Engineer: The target is ApaG, a protein from Pseudomonadota. The site is a surface built mostly from strands, with some loop and helix residues, and the binder is a nanobody.

Target sequence: MSRPSVSITIEPAFMEEHSAPEKQHYLFSYTITIENLGDEAFQLLERNWIITDGNGESNEVHGPGVVGEQPVIEPNESYQYTSSAAFATPIGFMEGHYLMQTASGAQFDAPIPAFRLALPCSVN

Starting nanobody: EVQLVESGGGLVQPGRSLTLSCAASGFTFSLASMGWYRQAPGKQRELVAAINVLNTVYADSVKGRFTISRDNAKNSIYLQMNSLRPEDTALYYCAAGTVDFLPSYWGQGTQVTVSS

The predicted pose of the binder on its target:
């Protein structure tokens, strides 16, 4: 199976106004941009996440699409979405993959690079 | 332990309305993604509506007819179903998770039947 060209970039942010650190409740948002660098359209079918908290405890979740959609991404186009994850620790990590299907029907995994979710460090 | 308890299902005539409720316990409700899924006989379970801190999403087939809402004080979500059609007949499940509208926990389901 040849590997299609996909770029995945992530912008995480701490959602202070929705978090309660005194109760160990930390909410993060993340905006993901998926760019099709290849010459064939593909459809995002499923997502799989491996989530690791600040205590090193991991779990895995998966499901169809993203935010209720299964977008088709044309060559040289991008799809962007924002979602959220809640942690009991002020730092966590997410990584995983999307299951994609090309216009010809071939399926492939698009890896999501690991990214860190953390409170802004205090300066000084 | 997480518990999700649905209620409000029943037999209704087409064009009528029904409200489903889901009471949740055993997790931090205010940060959770919560949603309603449904499964008709012989079909795959599908998303109906979901809500988290950032977004509310609906399946195309229910937009304009169904409304999800959440009451953090009662640890509950609701599904207001208006203009019901026979195609809405299904077992409706409450679901909850903490990541990306992805359920980690499921209720037992409540049956909704729309027929004359």
């Amino acid at each position: 199976m040849s590997r299609p060209s996909v770029s995945i970039t992530i912008e995480p942010a701490f959602m202070e106004e929705h978090s309660a650190p005194e109760k160990q409740h930390y909410l993060f948002s993340y905006t993901i941009t998926i760019e099709n660098l290849g010459d064939e359209a593909f459809q995002l079918l499923e997502r799989n996440w491996i989530i690791t908290d600040g205590n090193g405890e991991s779990n895995e979740v998966h499901g169809p699409g993203v935010v209720g959609e299964q977008p088709v991404i044309e060559p040289n186009e991008s799809y962007q979405y924002t979602s959220s994850a809640a942690f009991a620790t002020p730092i966590g990590f997410m990584e995983g993959h999307y299951l994609m299907q090309t216009a010809s029907g071939a399926q492939f995994d698009a890896p999501i690079p690991a990214f860190r979710l953390a409170l802004p460090c205090s300066v000084n | 332990e997480v518990q999700l308890v649905e209620s409000g299902g029943g037999l209704v005539q087409p064009g009528r309305s029904l409200t489903l409720s889901c009471a949740a316990s055993g997790f931090t409700f205010s940060l959770a993604s919560m949603g309603w899924y449904r499964q008709a006989p012989g079909k795959q379970r599908e998303l109906v509506a979901a809500i988290n801190v950032l977004n509310t999403v609906y399946a195309d087939s229910v937009k304009g007819r169904f409304t999800i809402s959440r009451d953090n004080a009662k640890n509950s979500i609701y599904l207001q179903m208006n203009s019901l059609r026979p195609e809405d007949t299904a077992l409706y499940y409450c679901a909850a998770g903490t990541v990306d509208f992805l359920p980690s926990y499921w209720g037992q389901g409540t049956q909704v039947t729309v027929s004359s």

Analyst: All structures and changes in binding here come from prediction, not measurement. Numbering runs sequentially along each chain, without an antibody scheme. Swap positions always belong to the binder, and each design is built from and compared with the best so far, the parent sequence.

Engineer: Take L to F at position 31 with D to K at position 100. In CDR1, L31 touches target H25 and A86. In CDR3, D100 forms a salt bridge with target R47 and hydrogen bonds with Y30, W49, S83 and the S84 backbone.

Analyst: The pair is far inferior by the score and yields no reliable pose. Lysine plausibly repels target R47, although the two swaps cannot be judged separately.

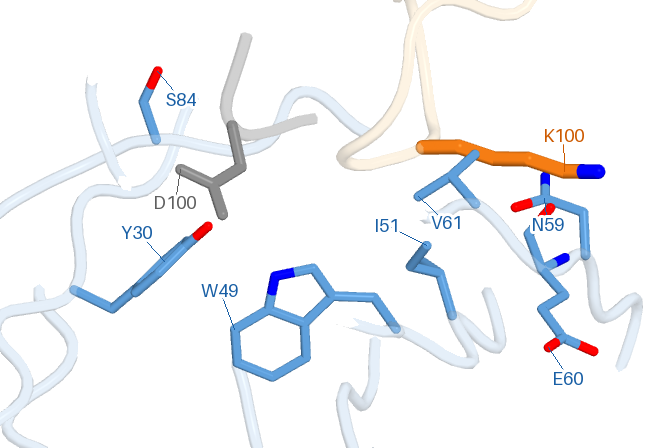
D to K at position 100 is overlaid on the earlier pose, with the old side chain gray, the new one orange and target residues, including Y30, W49 and S84, blue. Dashes in these pictures mark polar contacts in a single prediction; some don't hold up in repeat predictions, and the text doesn't count them.

Engineer: What about V to L at position 53 with V to W at position 99? V53, in CDR2, rests on target H18 and L27, and V99 on target I51, V61 and A85.

Analyst: Together they are expected to hurt. The placement is too uncertain to assign contacts. One or both larger side chains may not fit.

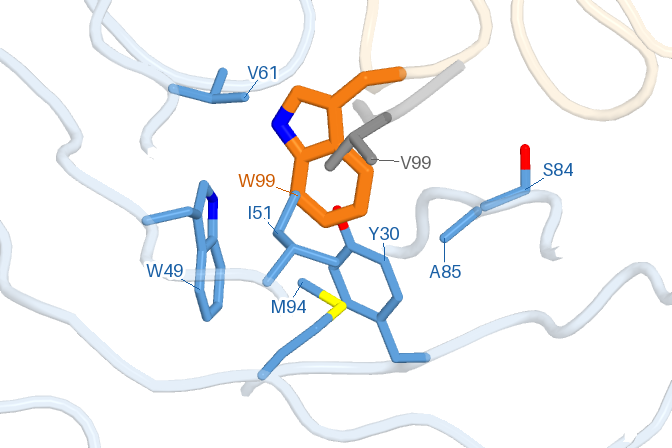
V to W at position 99 is shown near target I51, V61, A85 and M94.

Engineer: Consider T to Y at position 28, L to I at position 31 and T to M at position 98. T28 hydrogen-bonds to target H25, L31 touches target H25 and A86, and T98 pairs backbones with target A86.

Analyst: This design is superior by the score and becomes the parent sequence. Y28 trades its hydrogen bond for packing across target A20 and H25, I31 adds target L27, and M98 keeps the backbone bond while leaning on A86. Broader nonpolar contact may explain the gain, which belongs to the three jointly.

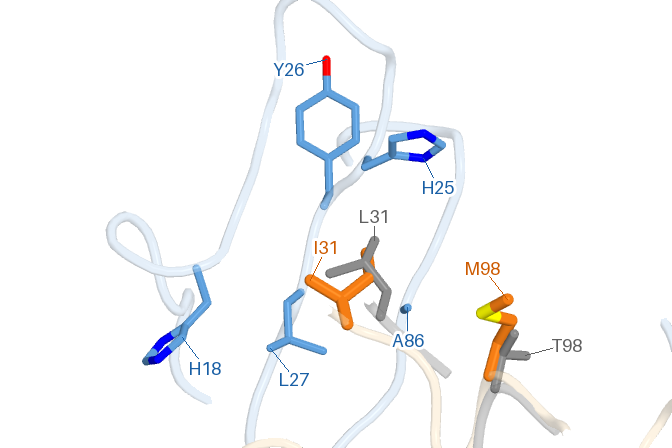
L to I at position 31 and T to M at position 98 appear with target H25, L27 and A86.

Engineer: How does I to Q at position 31 fare? I31 lies against target H25, L27 and A86.

Analyst: It is computed to be neutral, so I31 stays. Glutamine keeps those contacts and bonds to the backbones of target H18 and H25, while binder Y28 loses target A20. The new bonds may only repay the cost of taking an amide out of water.

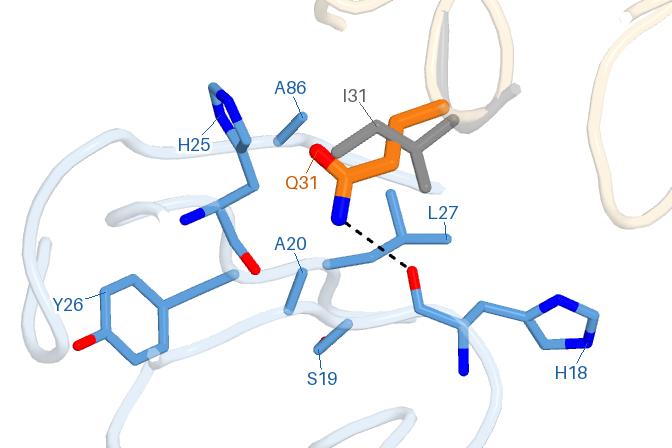
I to Q at position 31 is drawn with target H18, H25, L27 and A86.

Engineer: And L to Y at position 54? This CDR2 leucine touches target M15 and S83.

Analyst: The swap is computed to be unfavorable. Tyrosine meets target M15, S29, T82 and S84, but binder N52 loses a hydrogen bond to target S84. The ring may be bulky enough to displace its own loop.

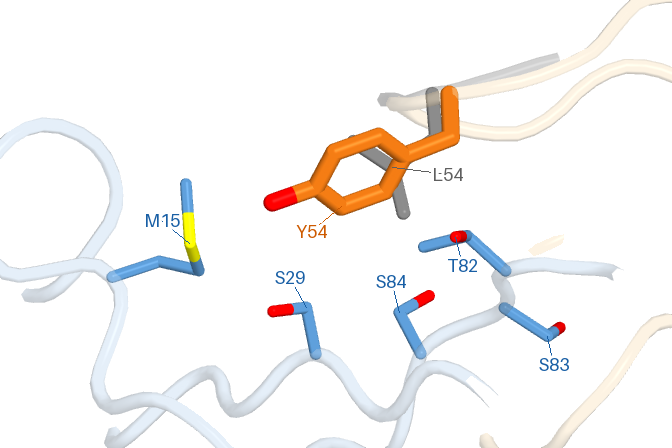
L to Y at position 54 is shown among target M15, S29, T82 and S84.

Engineer: Beside the same target M15 and S83, what does L to I at position 54 do?

Analyst: By the score it is about level, and L54 remains. Isoleucine reaches the same four target residues as tyrosine, which suggests that side-chain size or shape matters more here than which neighbors are touched.

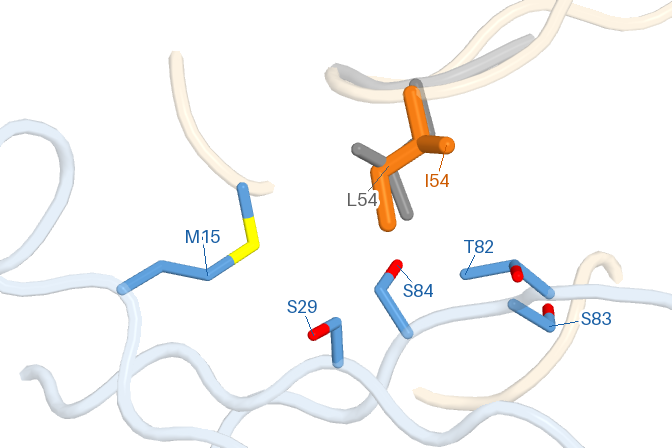
L to I at position 54 appears with target M15, S29, T82 and S84.

Engineer: Binder V57 rests on target V67. What follows from V to T at position 57?

Analyst: That is expected to hurt. Threonine still touches V67 and even hydrogen-bonds to its backbone. Replacing a methyl with a hydroxyl beside a nonpolar side chain probably costs more than the bond returns.

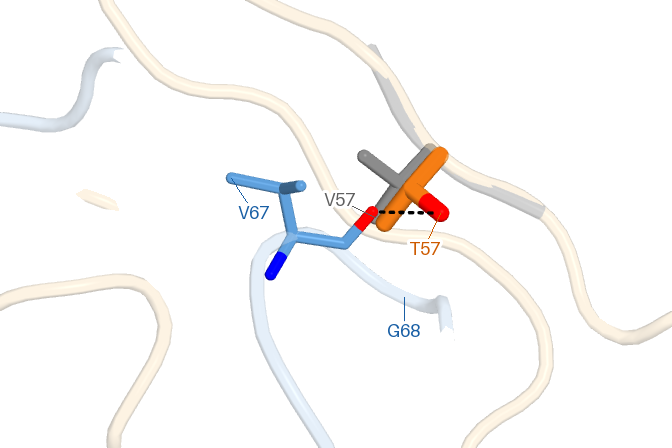
V to T at position 57 is shown beside target V67 and G68.

Engineer: What about N to D at position 52, where the CDR2 asparagine hydrogen-bonds to target S84?

Analyst: It is computed to be favorable, and D52 joins the parent sequence. The S84 bond persists, and binder I31 gains contact with target H18. A charged carboxylate may accept that bond more strongly than an amide does.

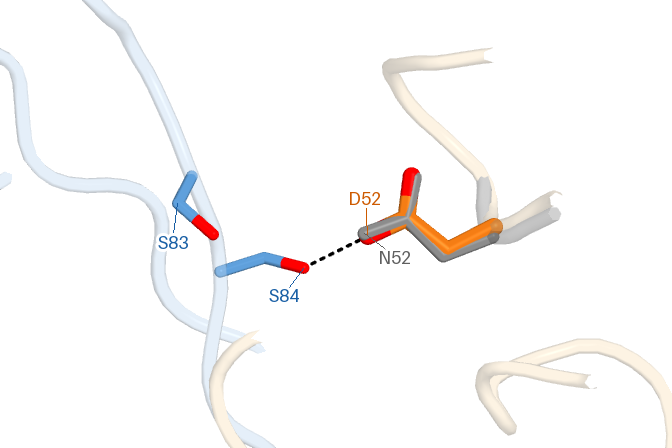
N to D at position 52 is drawn with target S83 and S84.

Engineer: Take D to Q at position 100. The aspartate links target Y30, R47, W49, S83 and S84.

Analyst: The design is inferior by the score. Glutamine holds S83 and both backbone-mediated links, to R47 and S84, but loses the salt bridge and the bonds to Y30 and W49. Binder N55 also releases the backbone of target T82. A longer, neutral side chain seems unable to sustain this network.

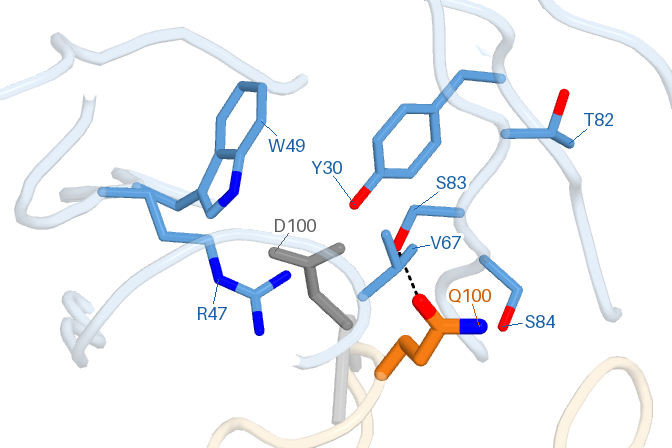
D to Q at position 100 appears among target Y30, R47, W49 and S83.

Engineer: With D52 bonded to target S84, how does D to L at position 52 compare?

Analyst: Leucine is expected to hurt. It touches target V67 but gives up the S84 bond, and the bond from binder N55 to target T82 goes too. A polar anchor here probably helps seat CDR2.

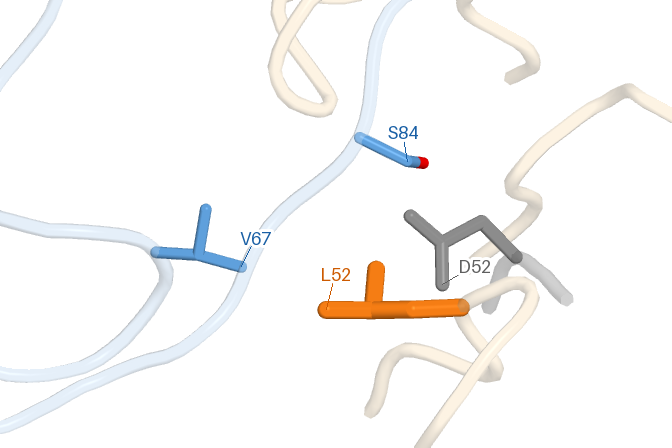
D to L at position 52 is shown with target V67 and S84.

Engineer: And V to I at position 57? The valine now touches target V67 and G68.

Analyst: This swap is expected to help and is carried forward. Isoleucine has the same partners, so the contacts alone do not explain it. Its extra carbon may fill the space more snugly.

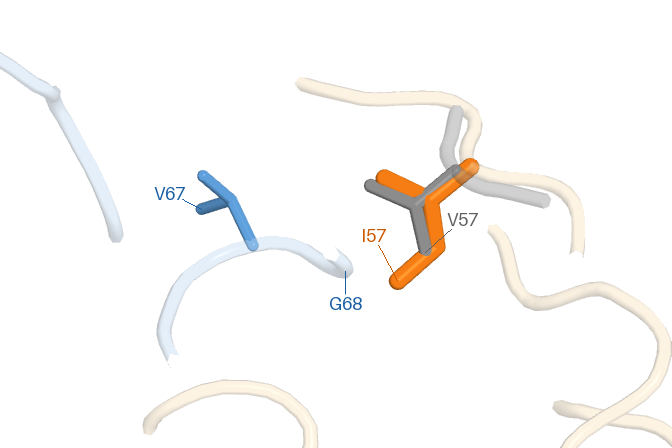
V to I at position 57 is drawn against target V67 and G68.

Engineer: What does I to Y at position 57 do, where isoleucine covers target V67 and G68?

Analyst: It is computed to be unfavorable. Tyrosine keeps V67 but loses G68, so this target loop seems to suit a compact aliphatic group better than a ring.

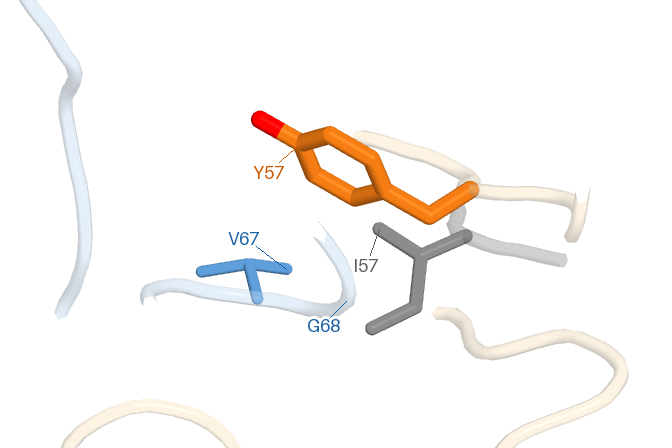
I to Y at position 57 appears beside target V67 and G68.

Engineer: Consider Y to G at position 28 with F to L at position 101. Y28 lies on target A20 and H25, and F101, in CDR3, on target V67.

Analyst: The combination is superior by the score, and both swaps enter the parent sequence. G28 only grazes target H25, while L101 keeps target V67. Neither adds a contact that would account for the gain.

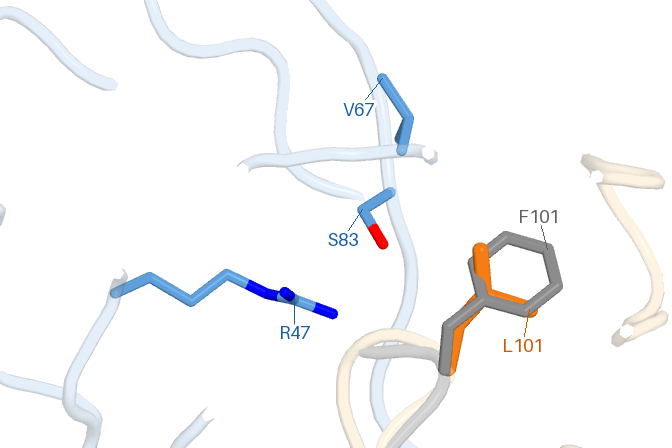
F to L at position 101 is shown with target R47, V67 and S83.

Engineer: How about I to V at position 57 with D to E at position 100? I57 touches target V67 and G68, and D100 has its network around target R47.

Analyst: The pair is expected to hurt. V57 keeps both partners. E100 retains the salt bridge and the bonds to target Y30 and W49 but not the one to S83, and binder L101 loses target V67. Glutamate may be too long, but valine also undoes an earlier gain, so the blame is uncertain.

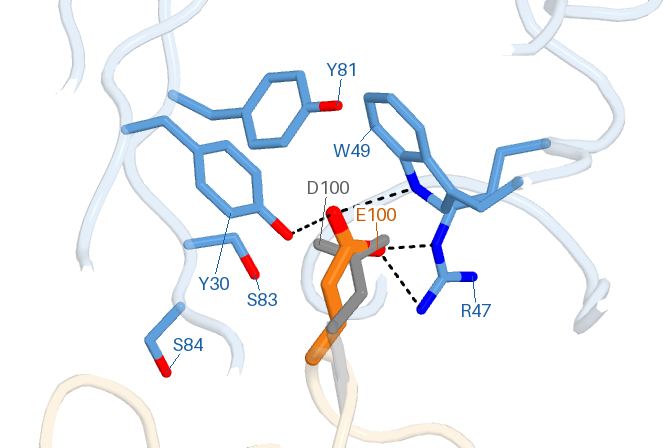
D to E at position 100 is drawn among target Y30, R47, W49 and S83.

Engineer: What happens with G to Y at position 28 alone? The glycine hardly reaches target H25.

Analyst: It is expected to make little difference, so G28 stays. Tyrosine regains target A20 and H25 to no clear benefit. That points to leucine at position 101 as the source of the earlier paired gain, perhaps through an easier fit beside target V67.

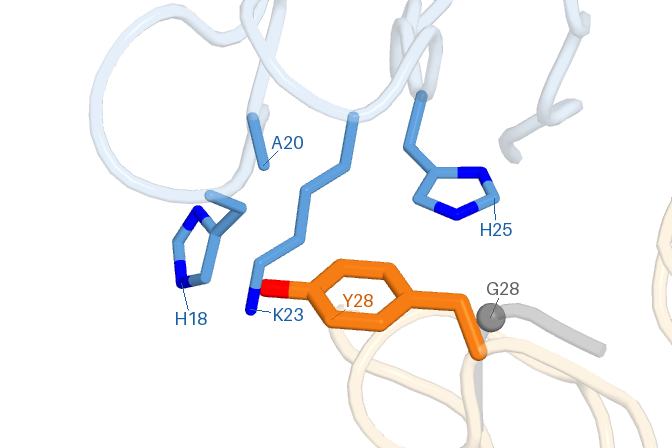
G to Y at position 28 appears near target A20 and H25.

Engineer: And D to F at position 100, replacing the aspartate bonded to target Y30, R47, W49, S83 and S84?

Analyst: That is computed to be strongly unfavorable. Phenylalanine is left with a backbone-mediated bond to R47 and a new contact with target V67, while binder I57 loses target V67 and G68. A nonpolar ring cannot satisfy the polar partners and probably shifts CDR2 as well.

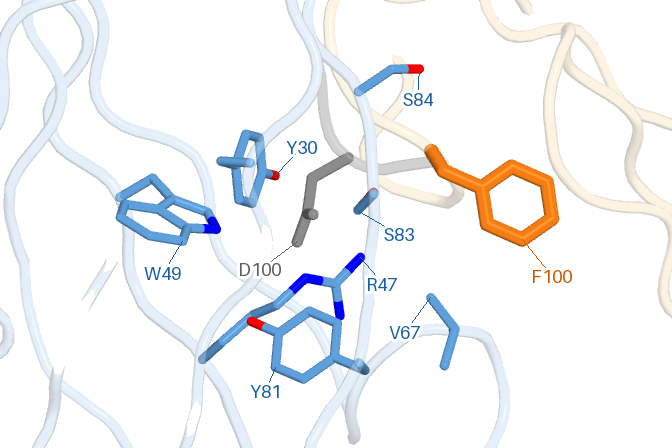
D to F at position 100 is shown with target Y30, R47, W49 and V67.

Engineer: What about M to Y at position 98? Methionine touches target A86 and pairs backbones with it.

Analyst: The two designs are roughly tied by the score, and M98 is kept. Tyrosine makes the same contacts, which suggests that the backbone bond leaves some freedom in the side chain.

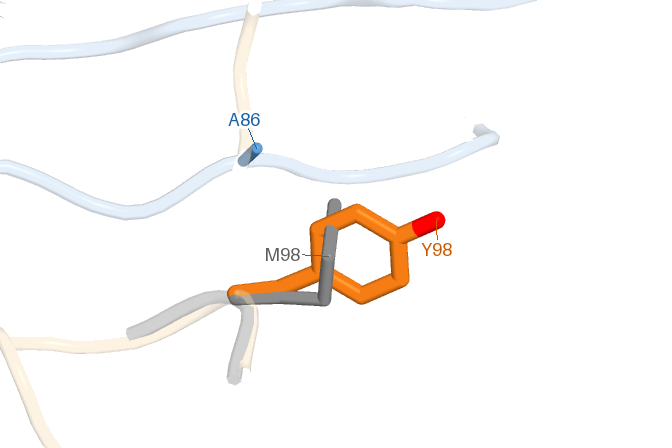
M to Y at position 98 is drawn beside target A86.

Engineer: Take L to W at position 54, M to H at position 98 and S to Y at position 104. L54 touches target M15, S83 and S84, M98 holds target A86, and S104, in CDR3, just brushes target V61.

Analyst: This design is far inferior by the score. W54 adds target L27 and S29 but loses S83, H98 keeps its A86 contacts, and Y104 meets target N59. Excess bulk at position 54 would agree with the tyrosine result there, but any of the three could contribute.

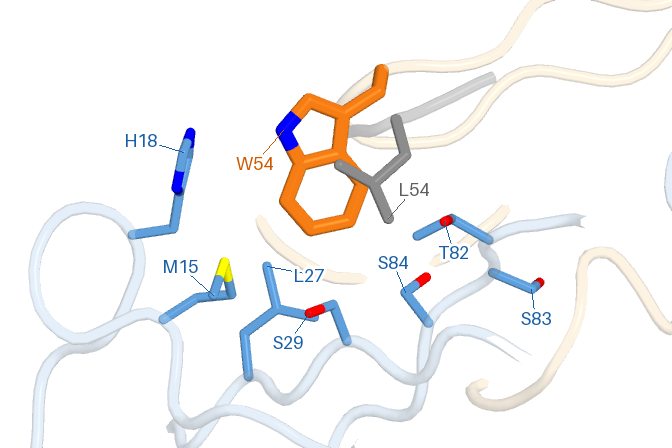
L to W at position 54 appears among target M15, L27, S29 and S84.

Engineer: Which design is best overall?

Analyst: It is the one carrying G28, I31, D52, I57, M98 and L101. It is far superior to the start by the score, and its interface is predicted with confidence.

Final sequence: EVQLVESGGGLVQPGRSLTLSCAASGFGFSIASMGWYRQAPGKQRELVAAIDVLNTIYADSVKGRFTISRDNAKNSIYLQMNSLRPEDTALYYCAAGMVDLLPSYWGQGTQVTVSS

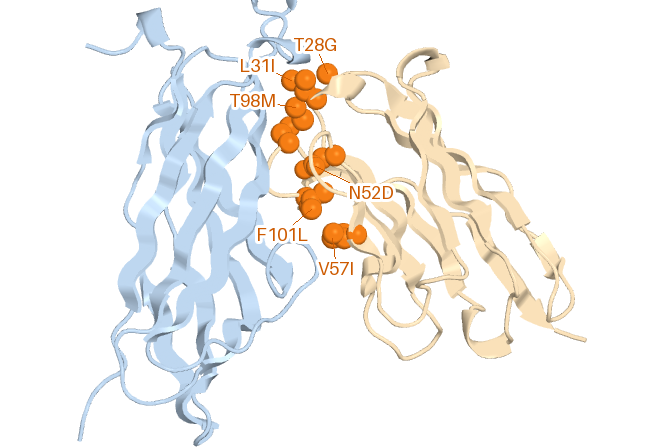
The whole final complex is shown with the target pale blue, the binder pale orange and the side chains that differ from the start as orange spheres.

Engineer: What does this target want from a binder?

Analyst: Above all, the predictions favor aspartate at position 100, pairing with target R47 and hydrogen-bonding to Y30, W49 and S83. They favor another at position 52, bonded to target S84. Around these anchors they prefer medium-sized aliphatic side chains: isoleucine at position 57 and leucine at position 101 against target V67, and leucine or isoleucine at position 54 against target M15.

Binder V53, V99 and L102 supply further packing, and binder N55 bonds to target T82, though none is varied alone. Position 98 pairs backbones with target A86 and accepts methionine or tyrosine, position 31 accepts isoleucine or glutamine, and position 28 accepts glycine or tyrosine.

The predictions argue against removing the negative charge at position 100, placing leucine at position 52 or threonine at position 57, and putting aromatic rings at positions 54 and 57, even where such a swap adds a contact or a hydrogen bond.